# Side-chain changes in a nanobody designed against a bacterial STAS domain-containing protein

Target, a bacterial STAS domain-containing protein: MIHVKERVLNGGTIAVMVDGVLDEAGVMVLKDVFGQHLPEKRKVLLDLEGVVHVTREGIGFLYEIREAVNITNLPEFVKLETRARKI

Starting nanobody, numbered sequentially along the chain: QVQLVESGGGSVQAGGSLRLSCVASGDTDIIRMMGWFRQAPGKEREGVAALHKRFGWTYYADSVKGRFTVSLDNAKNTVYLQMNSLKPEDTALYYCAAGRIFTREILEPEKYDYWGQGTQVTVSA

The two are predicted to dock like this:
């Protein structure tokens, strides 16, 4: 289960802040959130500081969007699990 | 290895419509984005419309927004470009392309790995 907050930063970048577990259900929430912004050519910053766990589905999603969304505060445990993929 | 085959090009009068199709075959599981590009004589190839393959997020060049619709039939690995209200300025060779990495620069040709041979669209005044 994740909790997502959105905030518009100076310059129009959309900050998407995530707390909890990034699993398959969480990916579908983020898919809907990003679907409101990416087709409109908005810049998106995904802040993972509050994430306590990322499932295999979550890691795959982060890898897939790595060149389209600015991912910040990626937890060290995720970096260890994805070092072969270079998120 | 991915192969892309376009079809549906032709000649129409201004105001008309055409629908382009592009069938992808081969290692299609590696495709993350698909797009349509065009090149008129004496001009550089430019992005027209594209989409994210898994989630269906769509992108359009400003010059075609509201007139063209890109869509995907995942079961057939086929991307379509519905072109309505065609103008003579839309005359070009249209290419289908597929990319392995999803990026914000989804309408930039250099971000795509696989290309079709193109299908001609001619719009007369």
């Amino acid at each position: 289960m994740i909790h997502v907050k959105e905030r518009v930063l100076n310059g129009g970048t959309i900050a998407v802040m995530v707390d909890g577990v990034l699993d398959e259900a969480g990916v579908m929430v983020l898919k809907d959130v990003f679907g409101q912004h990416l087709p409109e050519k908005r810049k998106v910053l995904l802040d993972l500081e509050g994430v306590v766990h990322v499932t295999r589905e979550g890691i795959g999603f982060l890898y897939e969007i790595r060149e389209a969304v600015n991912i910040t505060n990626l937890p060290e445990f995720v970096k260890l699990e994805t070092r072969a993929r270079k998120i | 290895q991915v192969q892309l085959v376009e079809s549906g090009g032709g000649s129409v009068q201004a105001g008309g419509s055409l629908r382009l199709s592009c069938v992808a075959s081969g290692d299609t599981d590696i495709i993350r984005m698909m797009g349509w590009f065009r090149q008129a004589p004496g001009k550089e190839r430019e992005g027209v419309a594209a989409l994210h393959k898994r989630f269906g997020w769509t992108y359009y060049a400003d010059s075609v927004k509201g007139r063209f619709t890109v869509s995907l039939d995942n079961a057939k690995n086929t991307v379509y470009l519905q072109m309505n209200s065609l103008k003579p300025e839309d005359t070009a060779l249209y290419y289908c392309a597929a990319g392995r990495i999803f990026t914000r620069e989804i309408l930039e040709p250099e971000k795509y790995d696989y290309w079709g041979q193109g299908t001609q669209v001619t719009v007369s005044a």

All structures and binding outcomes described here were computed, and none was measured experimentally.

## Aromatic contacts and the CDR2 charge pair

The first variant was Y59M+F102Y. In the starting binder, Y59 in CDR2 lay against target loop residues L38 and P39, while F102 in CDR3 contacted target L38 and A68. The variant underperformed the starting design by a wide margin in silico. It could not be placed reliably on the target, so its contacts were unknown. Methionine removed a flat ring and tyrosine added a polar hydroxyl beside nonpolar residues, and either could have been responsible.

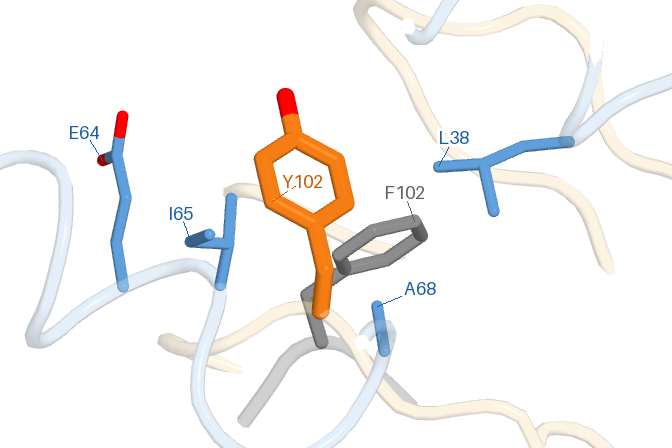
F102Y near target L38, E64, I65 and A68, with the old side chain in gray, the new one in orange and target residues in blue. The close-ups each come from a single predicted structure, whose polar contacts are dashed; only those that persist from model to model count as bonds in the text.

F55P+T103D altered both loops. Binder F55 had rested on target helix residues K31 and F61, whereas binder T103 only grazed target E67 and A68. Predicted binding was much weaker, and no dependable binding geometry emerged. Proline may have distorted CDR2 as well as removing a large hydrophobic group, and aspartate may have been repelled by target E67. The two effects could not be separated.

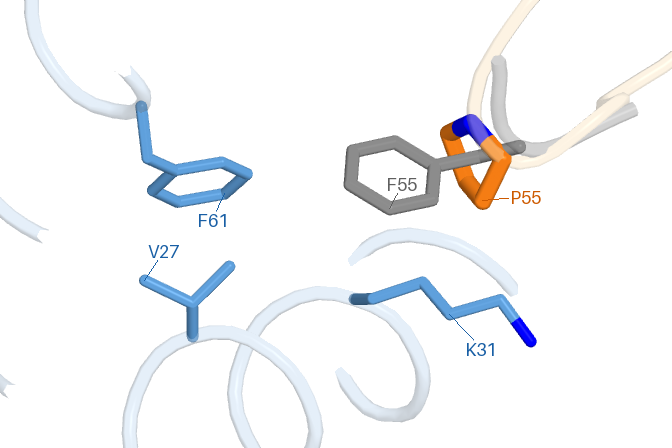
F55P near target V27, K31 and F61, with the variant superimposed on the earlier design's pose.

R54T+F102D replaced the CDR2 arginine that formed a salt bridge with target E64, together with the CDR3 ring lying on target L38 and A68. This pair was predicted to be strongly deleterious, and again the position of the binder was uncertain. Loss of a positive charge and introduction of a negative one on a nonpolar patch were both plausible causes, especially with target E64 and E67 nearby.

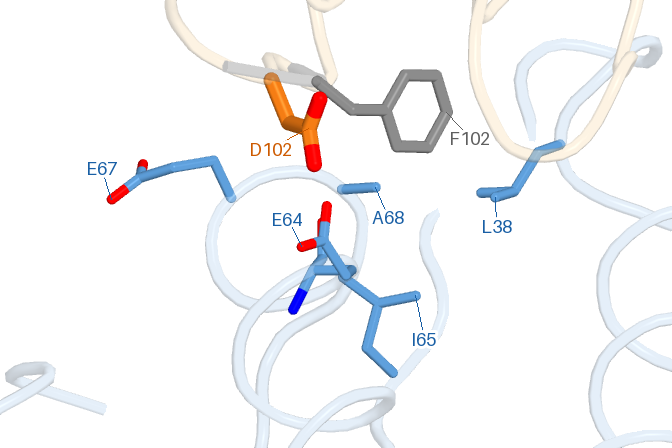
F102D beside target L38, E64, I65, E67 and A68.

R54N+Y59N put asparagine in place of both the arginine paired with target E64 and the tyrosine covering target L38 and P39. It came out far behind in the prediction. Binder N54 scarcely reached E64, binder N59 contacted target K41 instead of the nonpolar pair, and binder W57 lost target P39. Binder R32 gained a salt bridge with E64, and binder H52 and F55 packed against that glutamate. Since E64 still had a charged partner, poorer coverage of the target loop may have been the greater cost. The starting design remained the parent sequence.

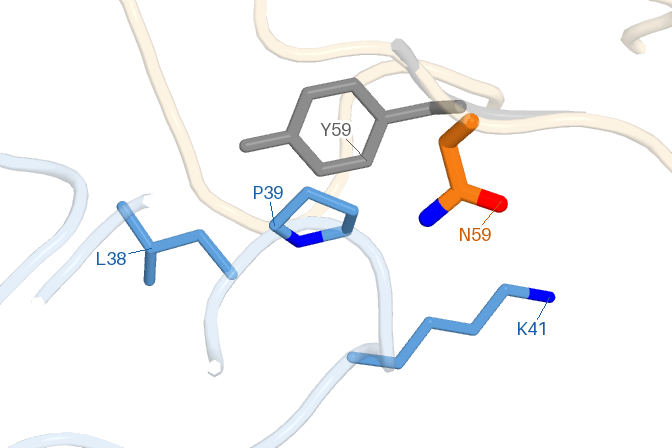
Y59N beside target L38, P39 and K41.

## CDR3 along the target helix

T103V changed only the threonine that lightly brushed target E67 and A68. The variant outperformed the parent sequence in silico. Valine touched the same residues just as lightly, so the contacts did not explain the gain. Exchanging a hydroxyl for a methyl group preserves the branched shape and may have suited the local packing of the loop. T103V was carried forward.

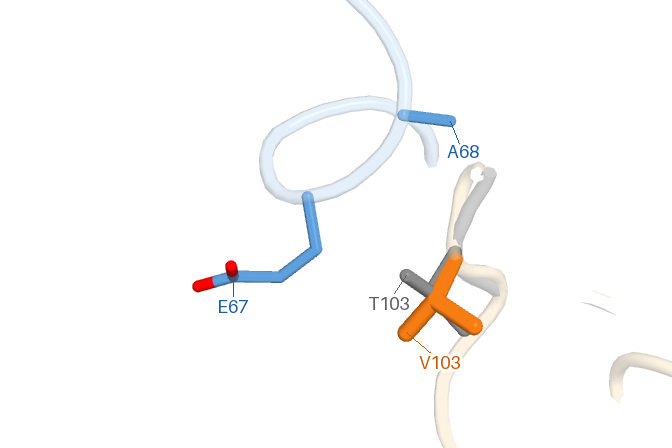
T103V next to target E67 and A68.

V103L then lengthened this side chain, which had been in marginal contact with target E67 and A68. Predicted binding became much weaker. Leucine packed against E67, and binder R32 and H52 gained a salt bridge and a packing contact, respectively, with target E64. However, the salt bridge from binder R54 to E64 disappeared, as did the backbone hydrogen bond from binder Y60 to target K41. The larger side chain may have nudged the binder out of position, so that a closer local contact came at the expense of distant ones. Valine was retained.

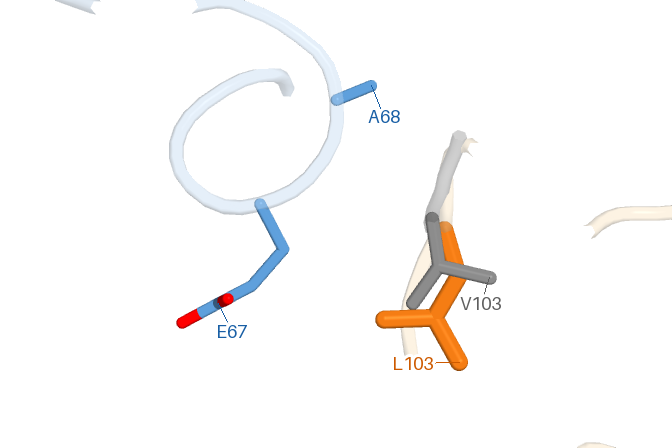
V103L next to target E67 and A68.

F102Y+L107N combined a change to the ring on target L38 and A68 with one at a CDR3 leucine that only skimmed target K41. The variant fell far behind the parent sequence in the prediction and yielded no trustworthy pose. Both variants containing F102Y had now fared poorly, consistent with a hydroxyl being unwelcome there. Each carried a second change, however, and binder L107 could have helped to support the loop.

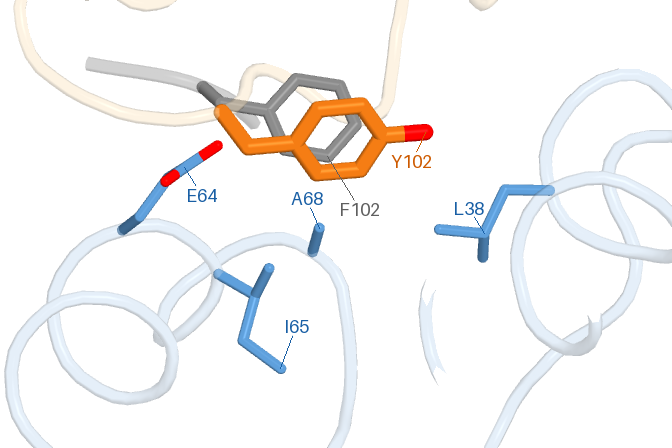
F102Y near target L38, E64, I65 and A68.

## Around target E64

R54K+T58K made two changes in CDR2, where R54 formed a salt bridge with target E64 and T58 lay at the fringe of target P39. Together they were predicted to be beneficial. Binder K54 had no persistent target contact, and K58 remained peripheral to P39. Elsewhere, binder R32 formed a salt bridge with E64, binder H52 packed on it, and binder K65 paired with target E40. The gain may have come from these rearranged charge pairs or from added positive charge near an acidic surface, but neither lysine could be credited alone. Both entered the parent sequence.

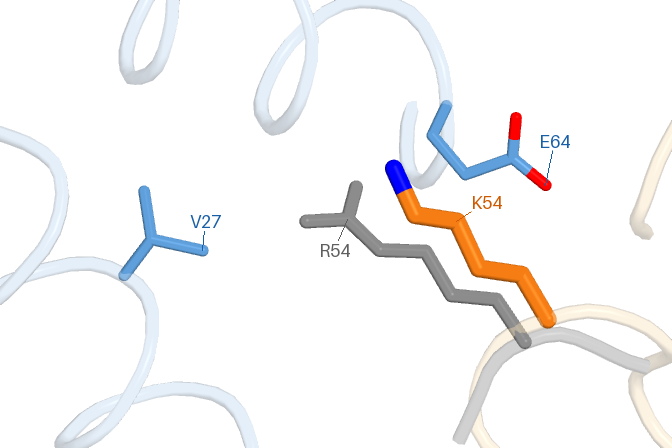
R54K near target V27 and E64.

The next variant was H52S+F102L. Binder H52 had both hydrogen-bonded to and packed against target E64, and binder F102 still lay on target L38 and A68. This variant came out ahead in the prediction. Binder S52 made no lasting contact, but binder K54 now packed on E64 and formed a salt bridge with it, and binder F55 also reached it. Binder L102 gave up L38, kept its packing on A68 and gained a backbone-to-backbone hydrogen bond with that alanine. Smaller side chains may have let both loops settle closer to the target, although their contributions were not isolated. Both changes were kept.

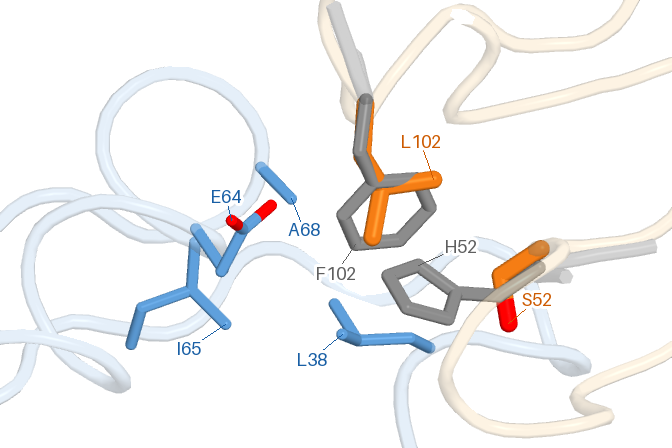
F102L and H52S with target L38, E64, I65 and A68.

## The CDR2 hydrophobic surface

Y59D replaced the tyrosine on target L38 and P39, with no accompanying change. It underperformed the parent sequence severely in silico. Aspartate made only glancing contact with target P39 and K41. Binder K54 lost its packing on target E64, binder W57 lost target K31, and the backbone bond from binder Y60 to K41 broke. A new contact between binder R104 and L38 did not compensate. A short, charged side chain probably could not cover the nonpolar part of the loop, even with a target lysine close by.

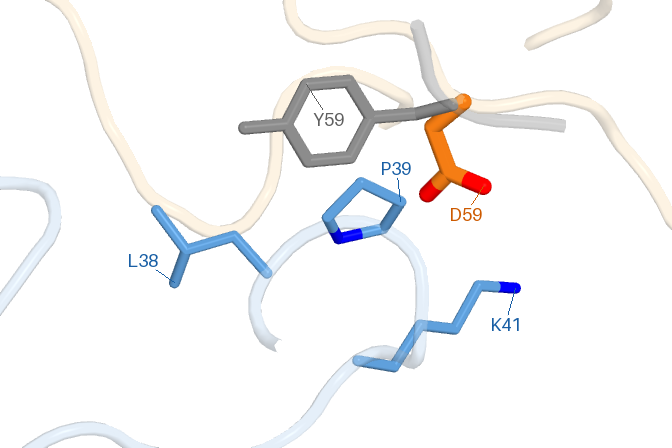
Y59D beside target L38, P39 and K41.

F55I changed a ring that by then contacted target K31, F61, E64 and I65. It was predicted to be roughly neutral. Isoleucine kept all of these except I65, which binder W57 picked up. The salt bridge from binder K54 to E64 and the bond from binder Y60 to target K41 were lost without a clear penalty. This suggested that the site needed hydrophobic bulk more than aromaticity, and that neither polar contact was indispensable. The parent sequence kept F55.

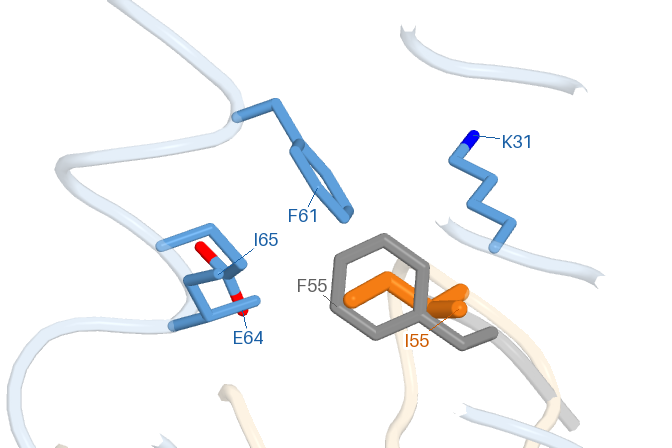
F55I among target K31, F61, E64 and I65.

## The edge of CDR3

L107F enlarged the binder residue that had only skimmed target K41. Predicted binding was essentially unchanged. The ring did pack on K41, but contact with a flexible lysine at the rim probably buried little useful surface. The change was not adopted.

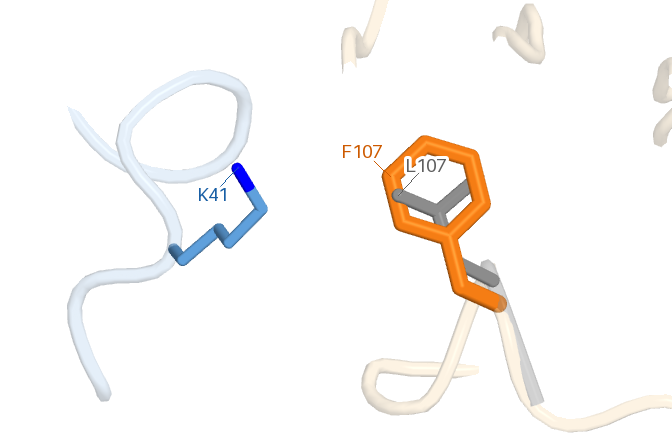
L107F next to target K41.

E110S removed a negative charge from a binder position with no consistent target contact. The variant finished about level with the parent sequence in silico. Serine also stayed clear of the target, as would be expected for a position outside the interface, and E110 was retained.

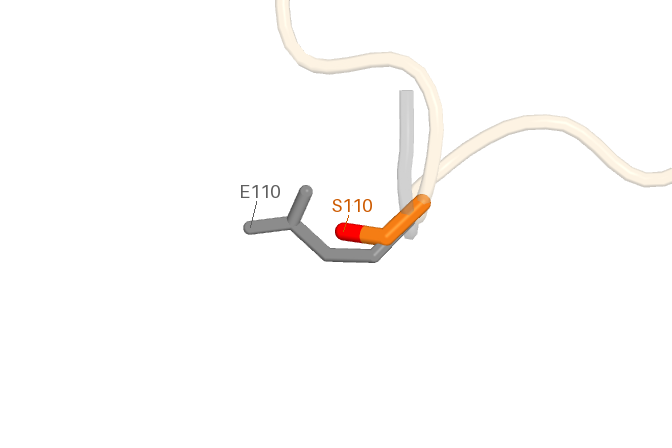
E110S, with no target residue close enough to be drawn.

## Contacts from CDR1, CDR3 and CDR2

R32Y replaced the CDR1 arginine that packed on target E64 and formed a salt bridge with it. The change was predicted to be highly deleterious. Tyrosine preserved the packing but could not supply the charge pair, and no other contact changed. The positive charge at binder position 32 therefore appeared important, in contrast to the salt bridge from binder K54, which F55I had lost at little cost.

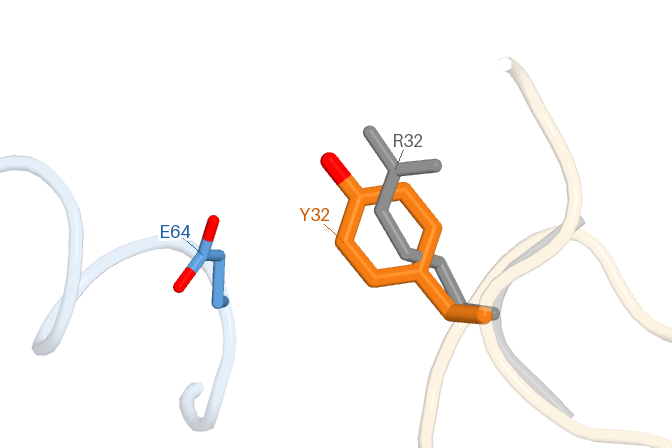
R32Y facing target E64.

L102T+R104K altered two CDR3 contacts. Binder L102 packed on target A68 and shared a backbone hydrogen bond with it. Binder R104 packed on target K43 and A68, despite the like charge of K43, and made a backbone bond with target E67. The variant came out far behind in the prediction. Threonine lost the bond to A68 and only brushed target E64, E67 and A68. Lysine kept the E67 bond and A68 packing but no longer contacted K43, while binder V103 packed on E67. Loss of the nonpolar anchor at 102 would fit the other polar replacements there, though a cost from R104K could not be excluded.

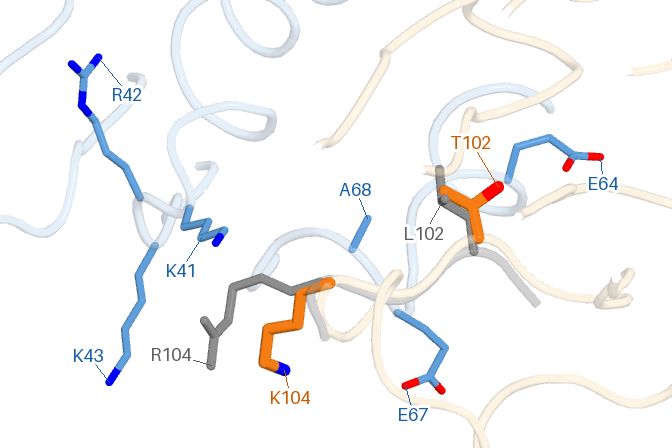
R104K and L102T with target K41, R42, K43, E64, E67 and A68.

Y59L substituted an aliphatic side chain for the binder ring on target L38 and P39. Predicted binding was weaker, though by less than with Y59D. Leucine packed on target P39 and K41 but not L38. Binder W57 exchanged target K31 for I65, and binder Y60 lost its backbone bond to K41. Hydrophobicity apparently recovered only part of the tyrosine's role, which may have depended on a broad ring spanning L38 and P39. Y59 was retained.

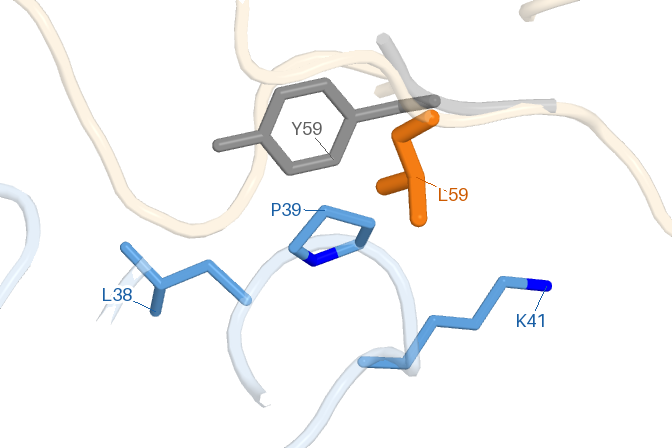
Y59L beside target L38, P39 and K41.

## The resulting design and the target's preferences

The best design carried H52S+R54K+T58K+F102L+T103V. It far outperformed the starting nanobody in silico, and its interface was predicted with confidence.

Final nanobody: QVQLVESGGGSVQAGGSLRLSCVASGDTDIIRMMGWFRQAPGKEREGVAALSKKFGWKYYADSVKGRFTVSLDNAKNTVYLQMNSLKPEDTALYYCAAGRILVREILEPEKYDYWGQGTQVTVSA

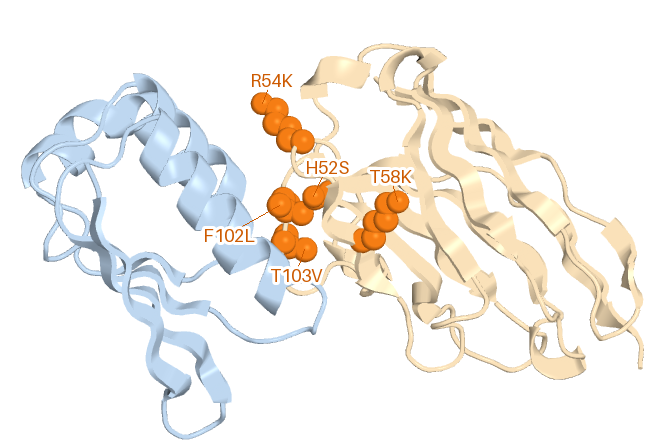
The final complex, with the target in pale blue, the binder in pale orange and side chains that differ from the start as orange spheres.

The predictions favored positive charge around target E64, chiefly from binder R32 and supported by K54, alongside a small serine at 52. They also favored a hydrophobic CDR2 surface, with phenylalanine or isoleucine at binder position 55 against target K31 and F61, and tyrosine at 59 across target L38 and P39. Binder W57 covered target K31, F34, G35 and L38, while framework Y60 and D62 held target K41 through a backbone bond and a salt bridge, although these three positions were never varied.

In CDR3, the favored arrangement was a nonpolar leucine at binder position 102 and a compact valine at 103, with I101 packing on target E67 and the backbones of L102 and R104 bonding to target A68 and E67. The changes tried alone at binder positions 107 and 110 offered no predicted gain. The predictions argued against removing the charge at 32, replacing the ring at 59 or lengthening 103 to leucine. Less directly, because the evidence came from paired changes, they also disfavored polar residues at 102, proline at 55 and aspartate at 103.